# Designing a minibinder against GreA

The target is the bacterial transcription elongation factor GreA.

Target sequence: MEHEPVLTSEGMQALEEKLQHLETTRRREVSEQMKNAIDHGDLSENAEYDEARNAYLKLEKQINETATLIARARVIGENDISTESVGVGSLVQIEDVENDSNKKKFRLVGPTESNPENGKISHLCPIGMSLMNSKLGDIVSVNTPGGIKKYKVITIAK

Starting binder: MTPEELVREGDRMMRSGLPSAAQRRLREILRENGLPEDDINLYFLVVRSGDFRLARKQLRFLVNQ

Structure prediction before any mutation:
Amino acid sequence: MEHEPVLTSEGMQALEEKLQHLETTRRREVSEQMKNAIDHGDLSENAEYDEARNAYLKLEKQINETATLIARARVIGENDISTESVGVGSLVQIEDVENDSNKKKFRLVGPTESNPENGKISHLCPIGMSLMNSKLGDIVSVNTPGGIKKYKVITIAK
Amino acid sequence: MTPEELVREGDRMMRSGLPSAAQRRLREILRENGLPEDDINLYFLVVRSGDFRLARKQLRFLVNQ
């Protein structure tokens, strides 16, 4: 509840398109795979049926997960993006407290919008969760394999 | 029950509009007739998706194994 997924309107639209694709195109494909496995139907070909069964189960899991995320997610509008505190959609710059020349800049995004190579970090990943609701000048702690790292929030932008 | 009777029971359930009692009854019938639980679960997933032709085809395949 405190970690309810938050998405931009673009992110929600992408999820809705994904769900429609899963329920139409993908379902048709896996249903045909199962039909074909049954048509080849003898005991020596149970592996083909097993593969079709697994594909069907995987698709249903994806549909359920995507539909649940759509139902649970809170959608933010552009006017809801604050520069006073960190939230989804914020462009944040942080610096390593122990090395102030080590600065990182990224945009907090929804869980399905993450792309670290383009500077987009999920608000639900460890550093994203640590930054949520922080304010300019706050120091946040993030667990890393090398121990706890502390970062200072130095800019918050839209 | 024969394979053909089992398939007819599946058809009856699908025609009934899938009330919970009909689903539970068919699950028990399939279990009593030796279908593995994983295959029964998948059959009901296919039925729930609305693909009744595939569900019938799948059940016929399973009961003739």
């Amino acid at each position: 509840m405190e970690h309810e997924p938050v998405l931009t309107s673009e992110g929600m639209q992408a999820l809705e398109e994904k769900l429609q694709h899963l329920e139409t195109t993908r379902r048709r494909e896996v249903s045909e795979q199962m039909k074909n496995a049954i048509d080849h139907g003898d005991l020596s070909e149970n592996a083909e049926y097993d593969e079709a069964r697994n594909a069907y189960l995987k698709l249903e899991k994806q549909i359920n997960e995507t539909a649940t995320l759509i139902a649970r997610a809170r959608v933010i509008g552009e006017n809801d993006i604050s520069t006073e505190s960190v939230g989804v959609g914020s462009l944040v710059q942080i610096e390593d407290v122990e090395n102030d020349s080590n600065k990182k800049k990224f945009r907090l995004v929804g869980p399905t919008e993450s792309n670290p190579e383009n500077g987009k970090i999920s608000h639900l990943c460890p550093i994203g969760m640590s930054l949520m609701n922080s304010k300019l000048g706050d120091i946040v702690s993030v667990n890393t394999p090398g121990g706890i790292k502390k970062y200072k929030v130095i800019t918050i932008a839209k | 029950m024969t394979p053909e009777e089992l398939v007819r029971e599946g058809d009856r359930m699908m025609r009934s509009g899938l009330p919970s009692a009909a689903q539970r009854r068919l699950r028990e019938i399939l279990r009593e007739n030796g279908l593995p639980e994983d295959d029964i679960n998948l059959y009901f997933l296919v039925v729930r998706s609305g693909d009744f032709r595939l569900a019938r085809k799948q059940l016929r395949f399973l009961v003739n194994q």

All structures and effects on binding described here are computed predictions, not laboratory measurements.

## The binder's third and fourth helices

Q: Trial 1 changes binder aspartate 38 to glycine and leucine 42 to phenylalanine. Asp38 has no steady contact, while Leu42 lies against target Met34, Arg53, Tyr56 and Leu57. How does the variant compare with the start?

A: It ranks level, so the start remains the current lead. Phe42 keeps the same partners, suggesting room for a ring. Binder Asp51 gains a hydrogen bond to target Ser31, but binder Asp39 loses its salt bridge to target Arg53.

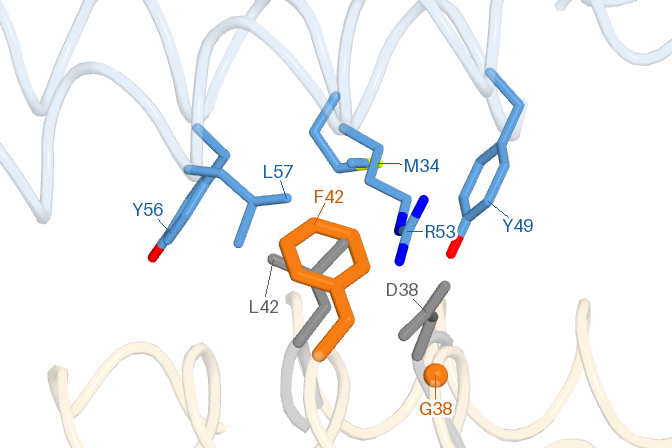
Leucine 42 to phenylalanine and aspartate 38 to glycine, with old side chains gray, new ones orange, and target residues including Met34, Arg53 and Tyr56 blue. Throughout, dashed lines are the polar contacts of just the one model drawn; the text counts only contacts that most of the models share.

Q: Trial 2 changes serine 49 to glutamate, aspartate 51 to arginine, glutamine 58 to methionine and leucine 62 to lysine. On the target, Ser49 touches Arg27, Asp51 grazes Ser31, Gln58 contacts Met34 and Ile38 and hydrogen-bonds to Tyr49, and Leu62 rests on Tyr49. What happens?

A: The variant scores about the same and is set aside. Glu49 forms a salt bridge with target Arg27, and Arg51 hydrogen-bonds to target Ser31. However, Met58 cannot keep glutamine's hydrogen bond, and Glu49 and Lys62 approach like charges on target Glu60 and Arg53, respectively. Gains and costs may cancel.

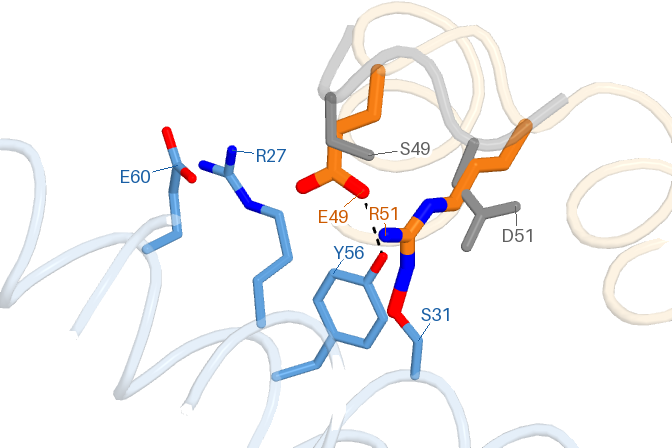
Serine 49 to glutamate and aspartate 51 to arginine, beside target Arg27, Ser31, Tyr56 and Glu60.

Q: Trial 3 changes leucine 42 to tryptophan, leucine 45 to histidine, lysine 57 to tryptophan and leucine 62 to glutamate. Leu42 and Leu62 flank target Arg53 and Tyr49, respectively; Leu45 brushes target Tyr56 and Leu57; Lys57 touches target Ile38 and pairs with target Asp39. Where does this rank?

A: Far lower, with no reliable placement on the target. Bulky tryptophans and the removal of a salt bridge are plausible causes, but cannot be separated.

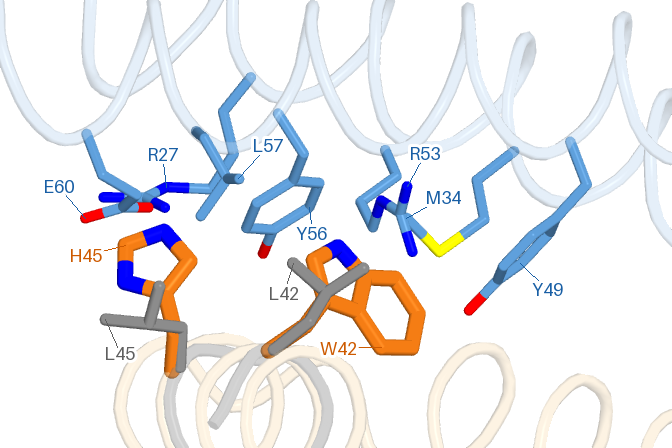
Leucine 42 to tryptophan and leucine 45 to histidine, overlaid on the lead's pose near target Tyr56, Leu57 and Glu60.

Q: Trial 4 changes leucine 42 to isoleucine, arginine 48 to leucine, lysine 57 to histidine and phenylalanine 61 to asparagine. Arg48 has no lasting contact, Phe61 covers target Ile38 and Tyr49, and Leu42 and Lys57 sit as before. What is the result?

A: It comes out far behind in the prediction, and its pose is uncertain. Histidine is shorter than lysine and mostly uncharged, so it would probably pair poorly with target Asp39, though any of the mutations could contribute.

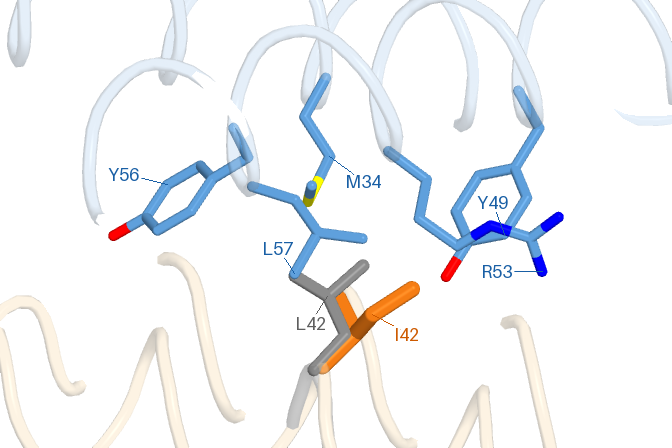
Leucine 42 to isoleucine, overlaid on the lead's pose among target Met34, Arg53, Tyr56 and Leu57.

Q: Trial 5 changes phenylalanine 61 to threonine and leucine 62 to isoleucine. Both original residues touch target Tyr49, and Phe61 also reaches target Ile38. How does the pair fare?

A: It scores far below the current lead, without a dependable pose. Threonine and isoleucine branch next to the backbone, which suits helices less well and might unsettle the end of the fourth helix.

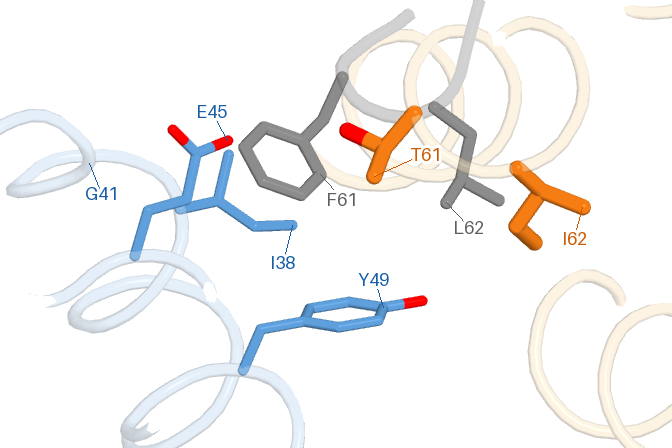
Phenylalanine 61 to threonine and leucine 62 to isoleucine, near target Ile38 and Tyr49.

## Around target Met34 and Tyr56

Q: Trial 6 changes valine 46 to tyrosine, arginine 48 to histidine, serine 49 to tyrosine and leucine 54 to lysine. Val46 meets target Tyr56, Arg48 has no steady partner, Ser49 touches target Arg27, and Leu54 nestles against target Ser31, Met34 and Lys35. What follows?

A: The variant ranks much lower and cannot be placed with confidence. The tyrosines may crowd the interface, while Lys54 would bring a positive charge beside target Lys35.

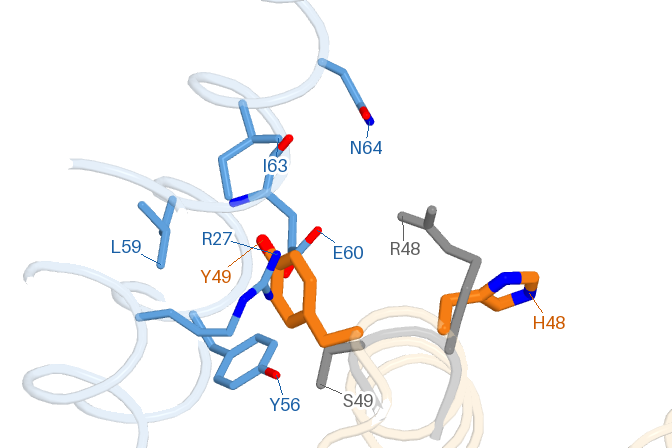
Serine 49 to tyrosine and arginine 48 to histidine, overlaid on the lead's pose near target Arg27, Tyr56 and Glu60.

Q: Trial 7 changes valine 46 to histidine and leucine 54 to threonine, altering the contacts with target Tyr56 and with target Ser31, Met34 and Lys35. How does it score?

A: Below the current lead, with an uncertain pose. Both mutations put polar groups where hydrocarbon met the target, which probably weakens packing.

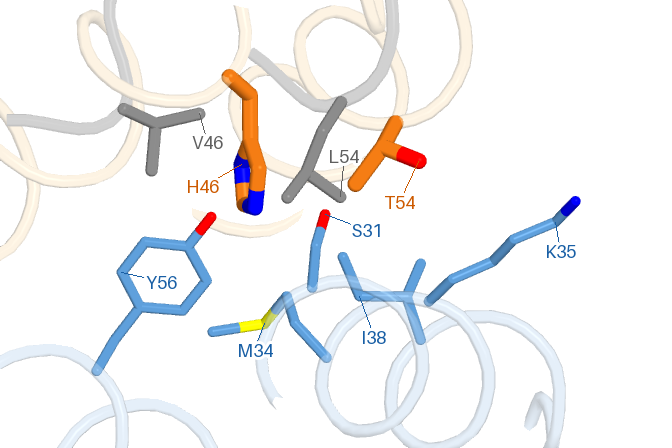
Leucine 54 to threonine and valine 46 to histidine, beside target Ser31, Met34, Lys35 and Tyr56.

Q: Trial 8 changes aspartate 39 to isoleucine and leucine 54 to glutamine. Binder Asp39 forms the salt bridge to target Arg53, and Leu54 lies on the patch around target Met34. What is predicted?

A: The design falls far behind, and no trustworthy pose emerges. Isoleucine cannot pair with arginine, but trial 1 loses that bridge at no net cost, so polar Gln54 is also a suspect.

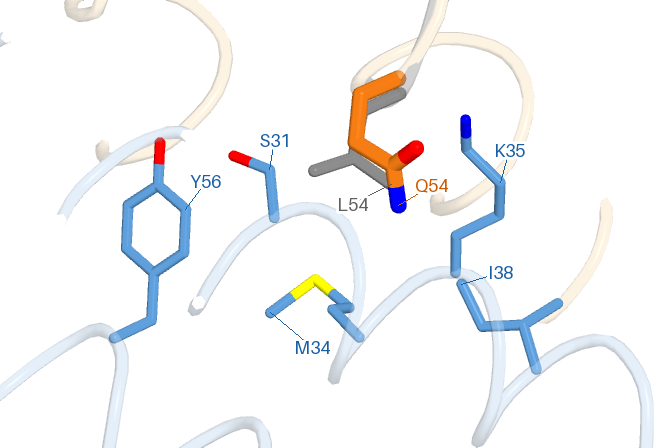
Leucine 54 to glutamine, overlaid on the lead's pose beside target Ser31, Met34 and Lys35.

Q: Trial 9 changes asparagine 41 to aspartate and valine 46 to isoleucine. Asn41 has no steady contact, and Val46 leans on target Tyr56. Where does the variant land?

A: It scores far above the current lead and replaces it, carrying both mutations forward. Ile46 still meets target Tyr56, and Asp41 grazes target Leu57. Binder Asp39 gains a hydrogen bond to target Tyr49, while contact with target Leu57 passes from binder Leu42 to Asp38. Isoleucine's extra carbon may improve the fit, but these modest shifts do not fully explain the gain.

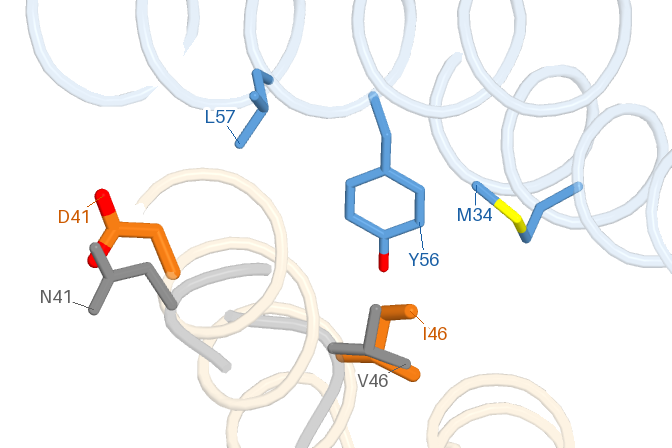
Valine 46 to isoleucine and asparagine 41 to aspartate, near target Met34, Tyr56 and Leu57.

Q: Trial 10 changes leucine 42 to alanine and leucine 54 to lysine. Leu42 now touches target Met34, Arg53 and Tyr56, while Leu54 retains target Ser31, Met34 and Lys35. What is the effect?

A: The variant ranks far lower, with no convincing pose. As in trial 6, Lys54 would put charge into a nonpolar contact beside a target lysine. Alanine's share is unknown.

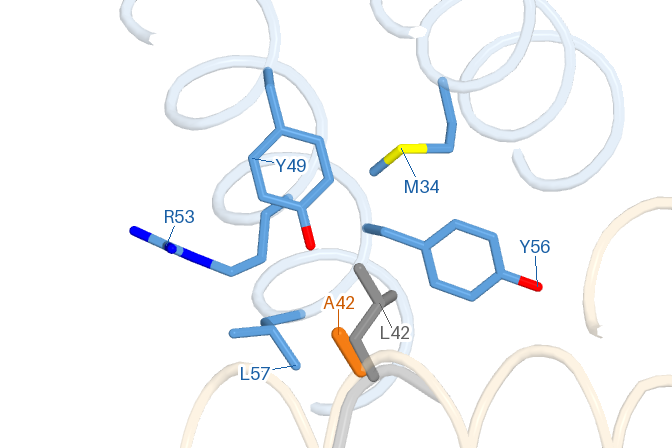
Leucine 42 to alanine, overlaid on the lead's pose near target Met34, Arg53 and Tyr56.

Q: Trial 11 changes leucine 54 to glutamine and leucine 62 to threonine. These leucines rest on the target's Met34 patch and Tyr49, respectively. How does the design do?

A: It comes out far behind in the prediction, its position unresolved. Gln54 is shared with trial 8, which strengthens the inference that this site needs a nonpolar side chain.

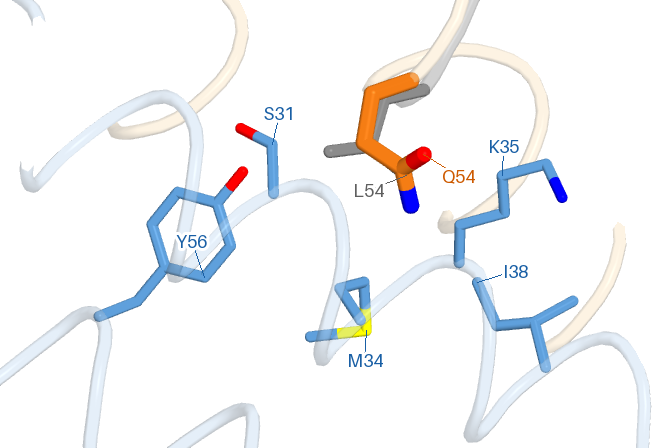
Leucine 54 to glutamine, beside target Ser31, Met34, Lys35 and Ile38.

## The flanks, from target Leu43 to Glu60

Q: Trial 12 changes leucine 45 to alanine and phenylalanine 61 to alanine. Leu45 currently touches target Glu60, and Phe61 covers target Ile38 and Tyr49. What comes of this?

A: It ranks higher and becomes the current lead, with both alanines kept. Ala45 touches target Tyr56 and Glu60, and Ala61 meets target Leu43. Binder Arg48 gains a salt bridge to target Glu60, and binder Asp39 and Leu42 settle against target Tyr49 as Leu62 leaves it. Small, helix-friendly alanines may let the partners sit closer, an advantage that asparagine and threonine at 61 might not share.

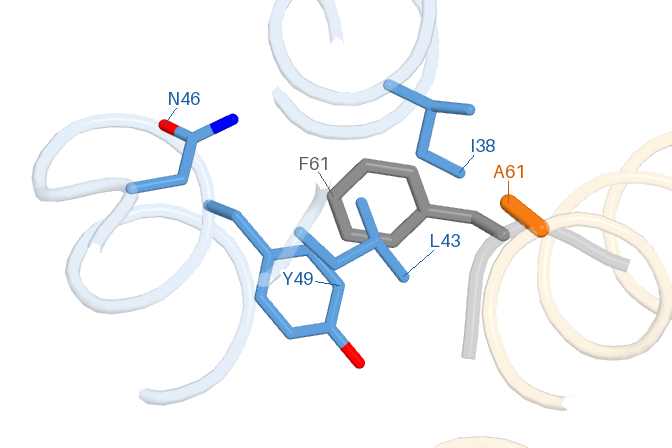
Phenylalanine 61 to alanine, near target Ile38, Leu43 and Tyr49.

Q: Trial 13 changes leucine 42 to isoleucine, serine 49 to lysine, leucine 54 to glutamine and lysine 57 to leucine. On the target, Leu42 touches Met34, Tyr49, Arg53 and Tyr56; Ser49 touches Arg27 and hydrogen-bonds to Tyr56; Leu54 covers the Met34 patch; and Lys57 contacts Ile38 and Asp39. How does it compare?

A: It scores far below the current lead and lacks a credible pose. Besides the recurring Gln54, Lys49 could repel target Arg27, and Leu57 cannot form the binder's salt bridge to target Asp39.

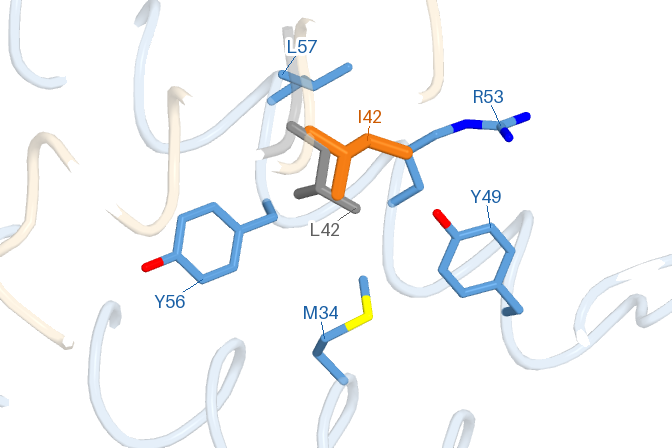
Leucine 42 to isoleucine, overlaid on the lead's pose near target Met34, Tyr49, Arg53 and Tyr56.

Q: Trial 14 changes alanine 45 to glutamine, isoleucine 46 to threonine, serine 49 to tyrosine and glutamine 65 to tyrosine. Ala45, Ile46 and Ser49 all contact target Tyr56, and Gln65 hydrogen-bonds to target Ser44. What happens?

A: The design ranks much lower, and its placement is unreliable. Larger residues at 45 and 49 may crowd target Tyr56, while Thr46 offers it less nonpolar surface.

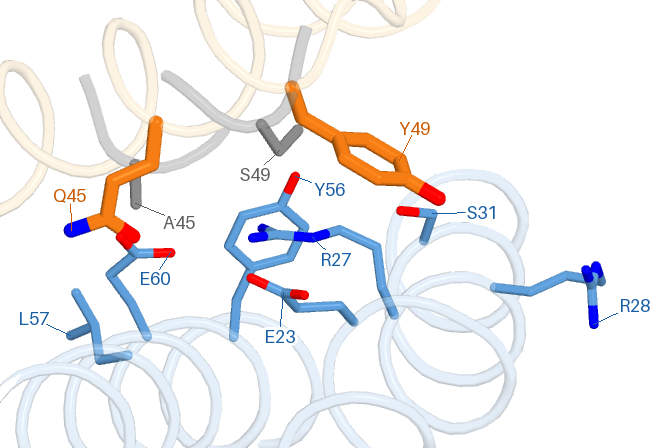
Alanine 45 to glutamine and serine 49 to tyrosine, near target Arg27, Tyr56 and Glu60.

Q: Trial 15 changes glutamate 28 to arginine and aspartate 38 to leucine. Glu28, in the second helix, has no steady contact, while Asp38 lies against target Arg53. Where does this rank?

A: Roughly level, so the current lead stays. Arg28 makes no lasting contact either, and Leu38 still touches target Arg53, suggesting that this contact does not depend on a negative charge.

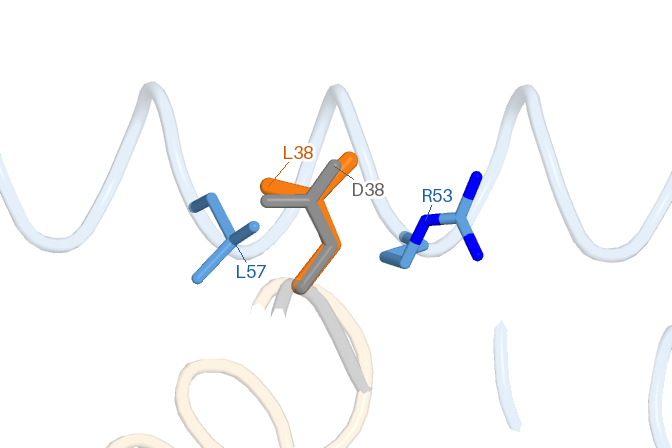
Aspartate 38 to leucine, beside target Arg53 and Leu57.

## The target face from Arg27 to Leu57

Q: Trial 16 changes serine 49 to phenylalanine and leucine 54 to histidine. Ser49 contacts target Arg27 and Tyr56, and Leu54 contacts target Ser31, Met34 and Lys35. How does the variant fare?

A: It finishes far behind in the prediction, with a doubtful pose. Phenylalanine cannot hydrogen-bond to target Tyr56 as serine does, and histidine's flat, polar ring is probably a poor substitute for leucine.

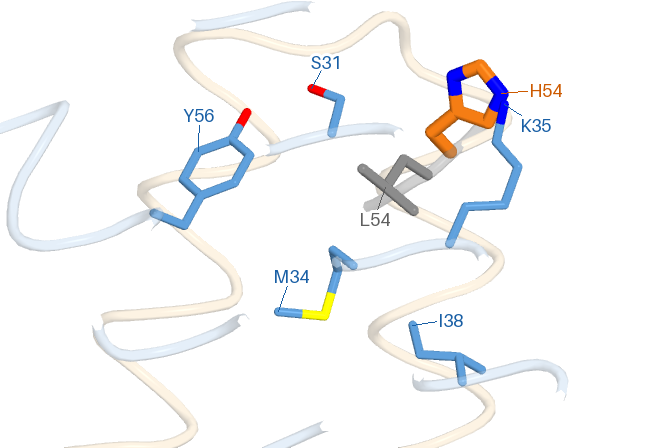
Leucine 54 to histidine, overlaid on the lead's pose beside target Ser31, Met34 and Lys35.

Q: Trial 17 changes leucine 54 to glycine and alanine 61 to proline. Leu54 sits on the target's Met34 patch, and Ala61 touches target Leu43. What is the outcome?

A: It scores far lower, without a dependable pose. Glycine leaves no side chain to pack, and both glycine and proline tend to disrupt helices, so the fourth helix itself may suffer.

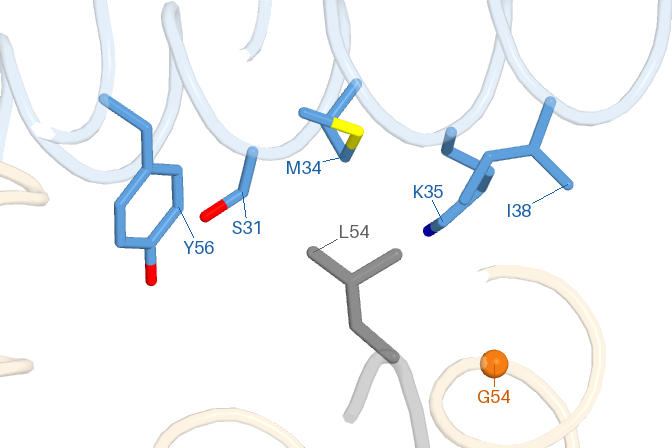
Leucine 54 to glycine, overlaid on the lead's pose near target Ser31, Met34 and Lys35.

Q: Trial 18 changes aspartate 38 to leucine, leucine 42 to alanine, valine 47 to alanine and glutamine 58 to leucine. On the target, Asp38 touches Arg53; Leu42 meets Met34, Tyr49, Arg53 and Tyr56; Val47 has no steady partner; and Gln58 touches Ile38 and hydrogen-bonds to Tyr49. How does it rank?

A: It comes out ahead in the prediction and becomes the current lead, with all these mutations kept. Leu38 stays on target Arg53, Ala42 only skims target Arg53 and Leu57, and Ala47 remains without a partner. Leu58 rests on target Ile38 and Tyr49, while binder Ile46 reaches target Met34 and Asp41 meets target Leu57. This nonpolar packing may compensate for the smaller residue at 42, although no mutation is isolated. Ala42's presence here also points to Lys54 as the likelier problem in trial 10.

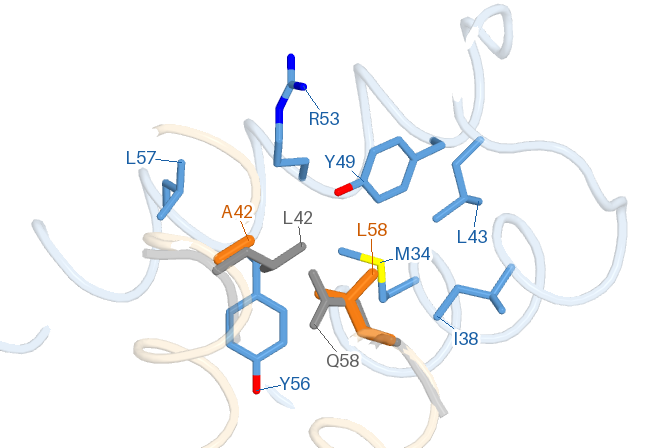
Leucine 42 to alanine and glutamine 58 to leucine, among target Met34, Ile38, Tyr49, Arg53 and Tyr56.

## What the GreA surface favors

The best design combines the mutations of trials 9, 12 and 18. It ranks far above the start, and its interface is predicted with confidence.

Final binder: MTPEELVREGDRMMRSGLPSAAQRRLREILRENGLPELDIDAYFAIARSGDFRLARKLLRALVNQ

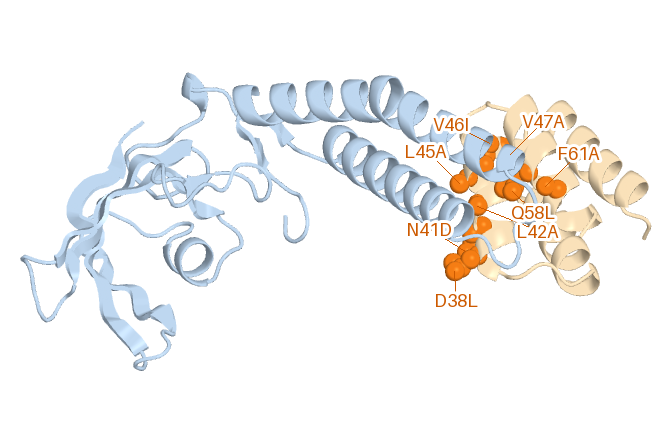
The final complex, with the target pale blue, the binder pale orange and side chains that differ from the start as orange spheres.

The predictions favor a nonpolar center: binder Leu54 on target Ser31, Met34 and Lys35, Ile46 on target Met34 and Tyr56, and Leu58 on target Ile38 and Tyr49. Every variant replacing Leu54 ranks lower, though always alongside other mutations. Small residues suit binder positions 45 and 61, while position 42 can accommodate phenylalanine, leucine or alanine in the right context.

Around this center, the predictions favor complementary charges: binder Asp39 with target Arg53, binder Arg48 with target Glu60, and binder Lys57 with target Asp39. Binder Ser49 and Gln65 add hydrogen bonds to target Tyr56 and Ser44, respectively.

Judging from these combined mutations, the predictions argue against polar residues at binder positions 46 and 54, rings or positive charge at 49, removal of Lys57, and helix-breaking residues in the fourth helix.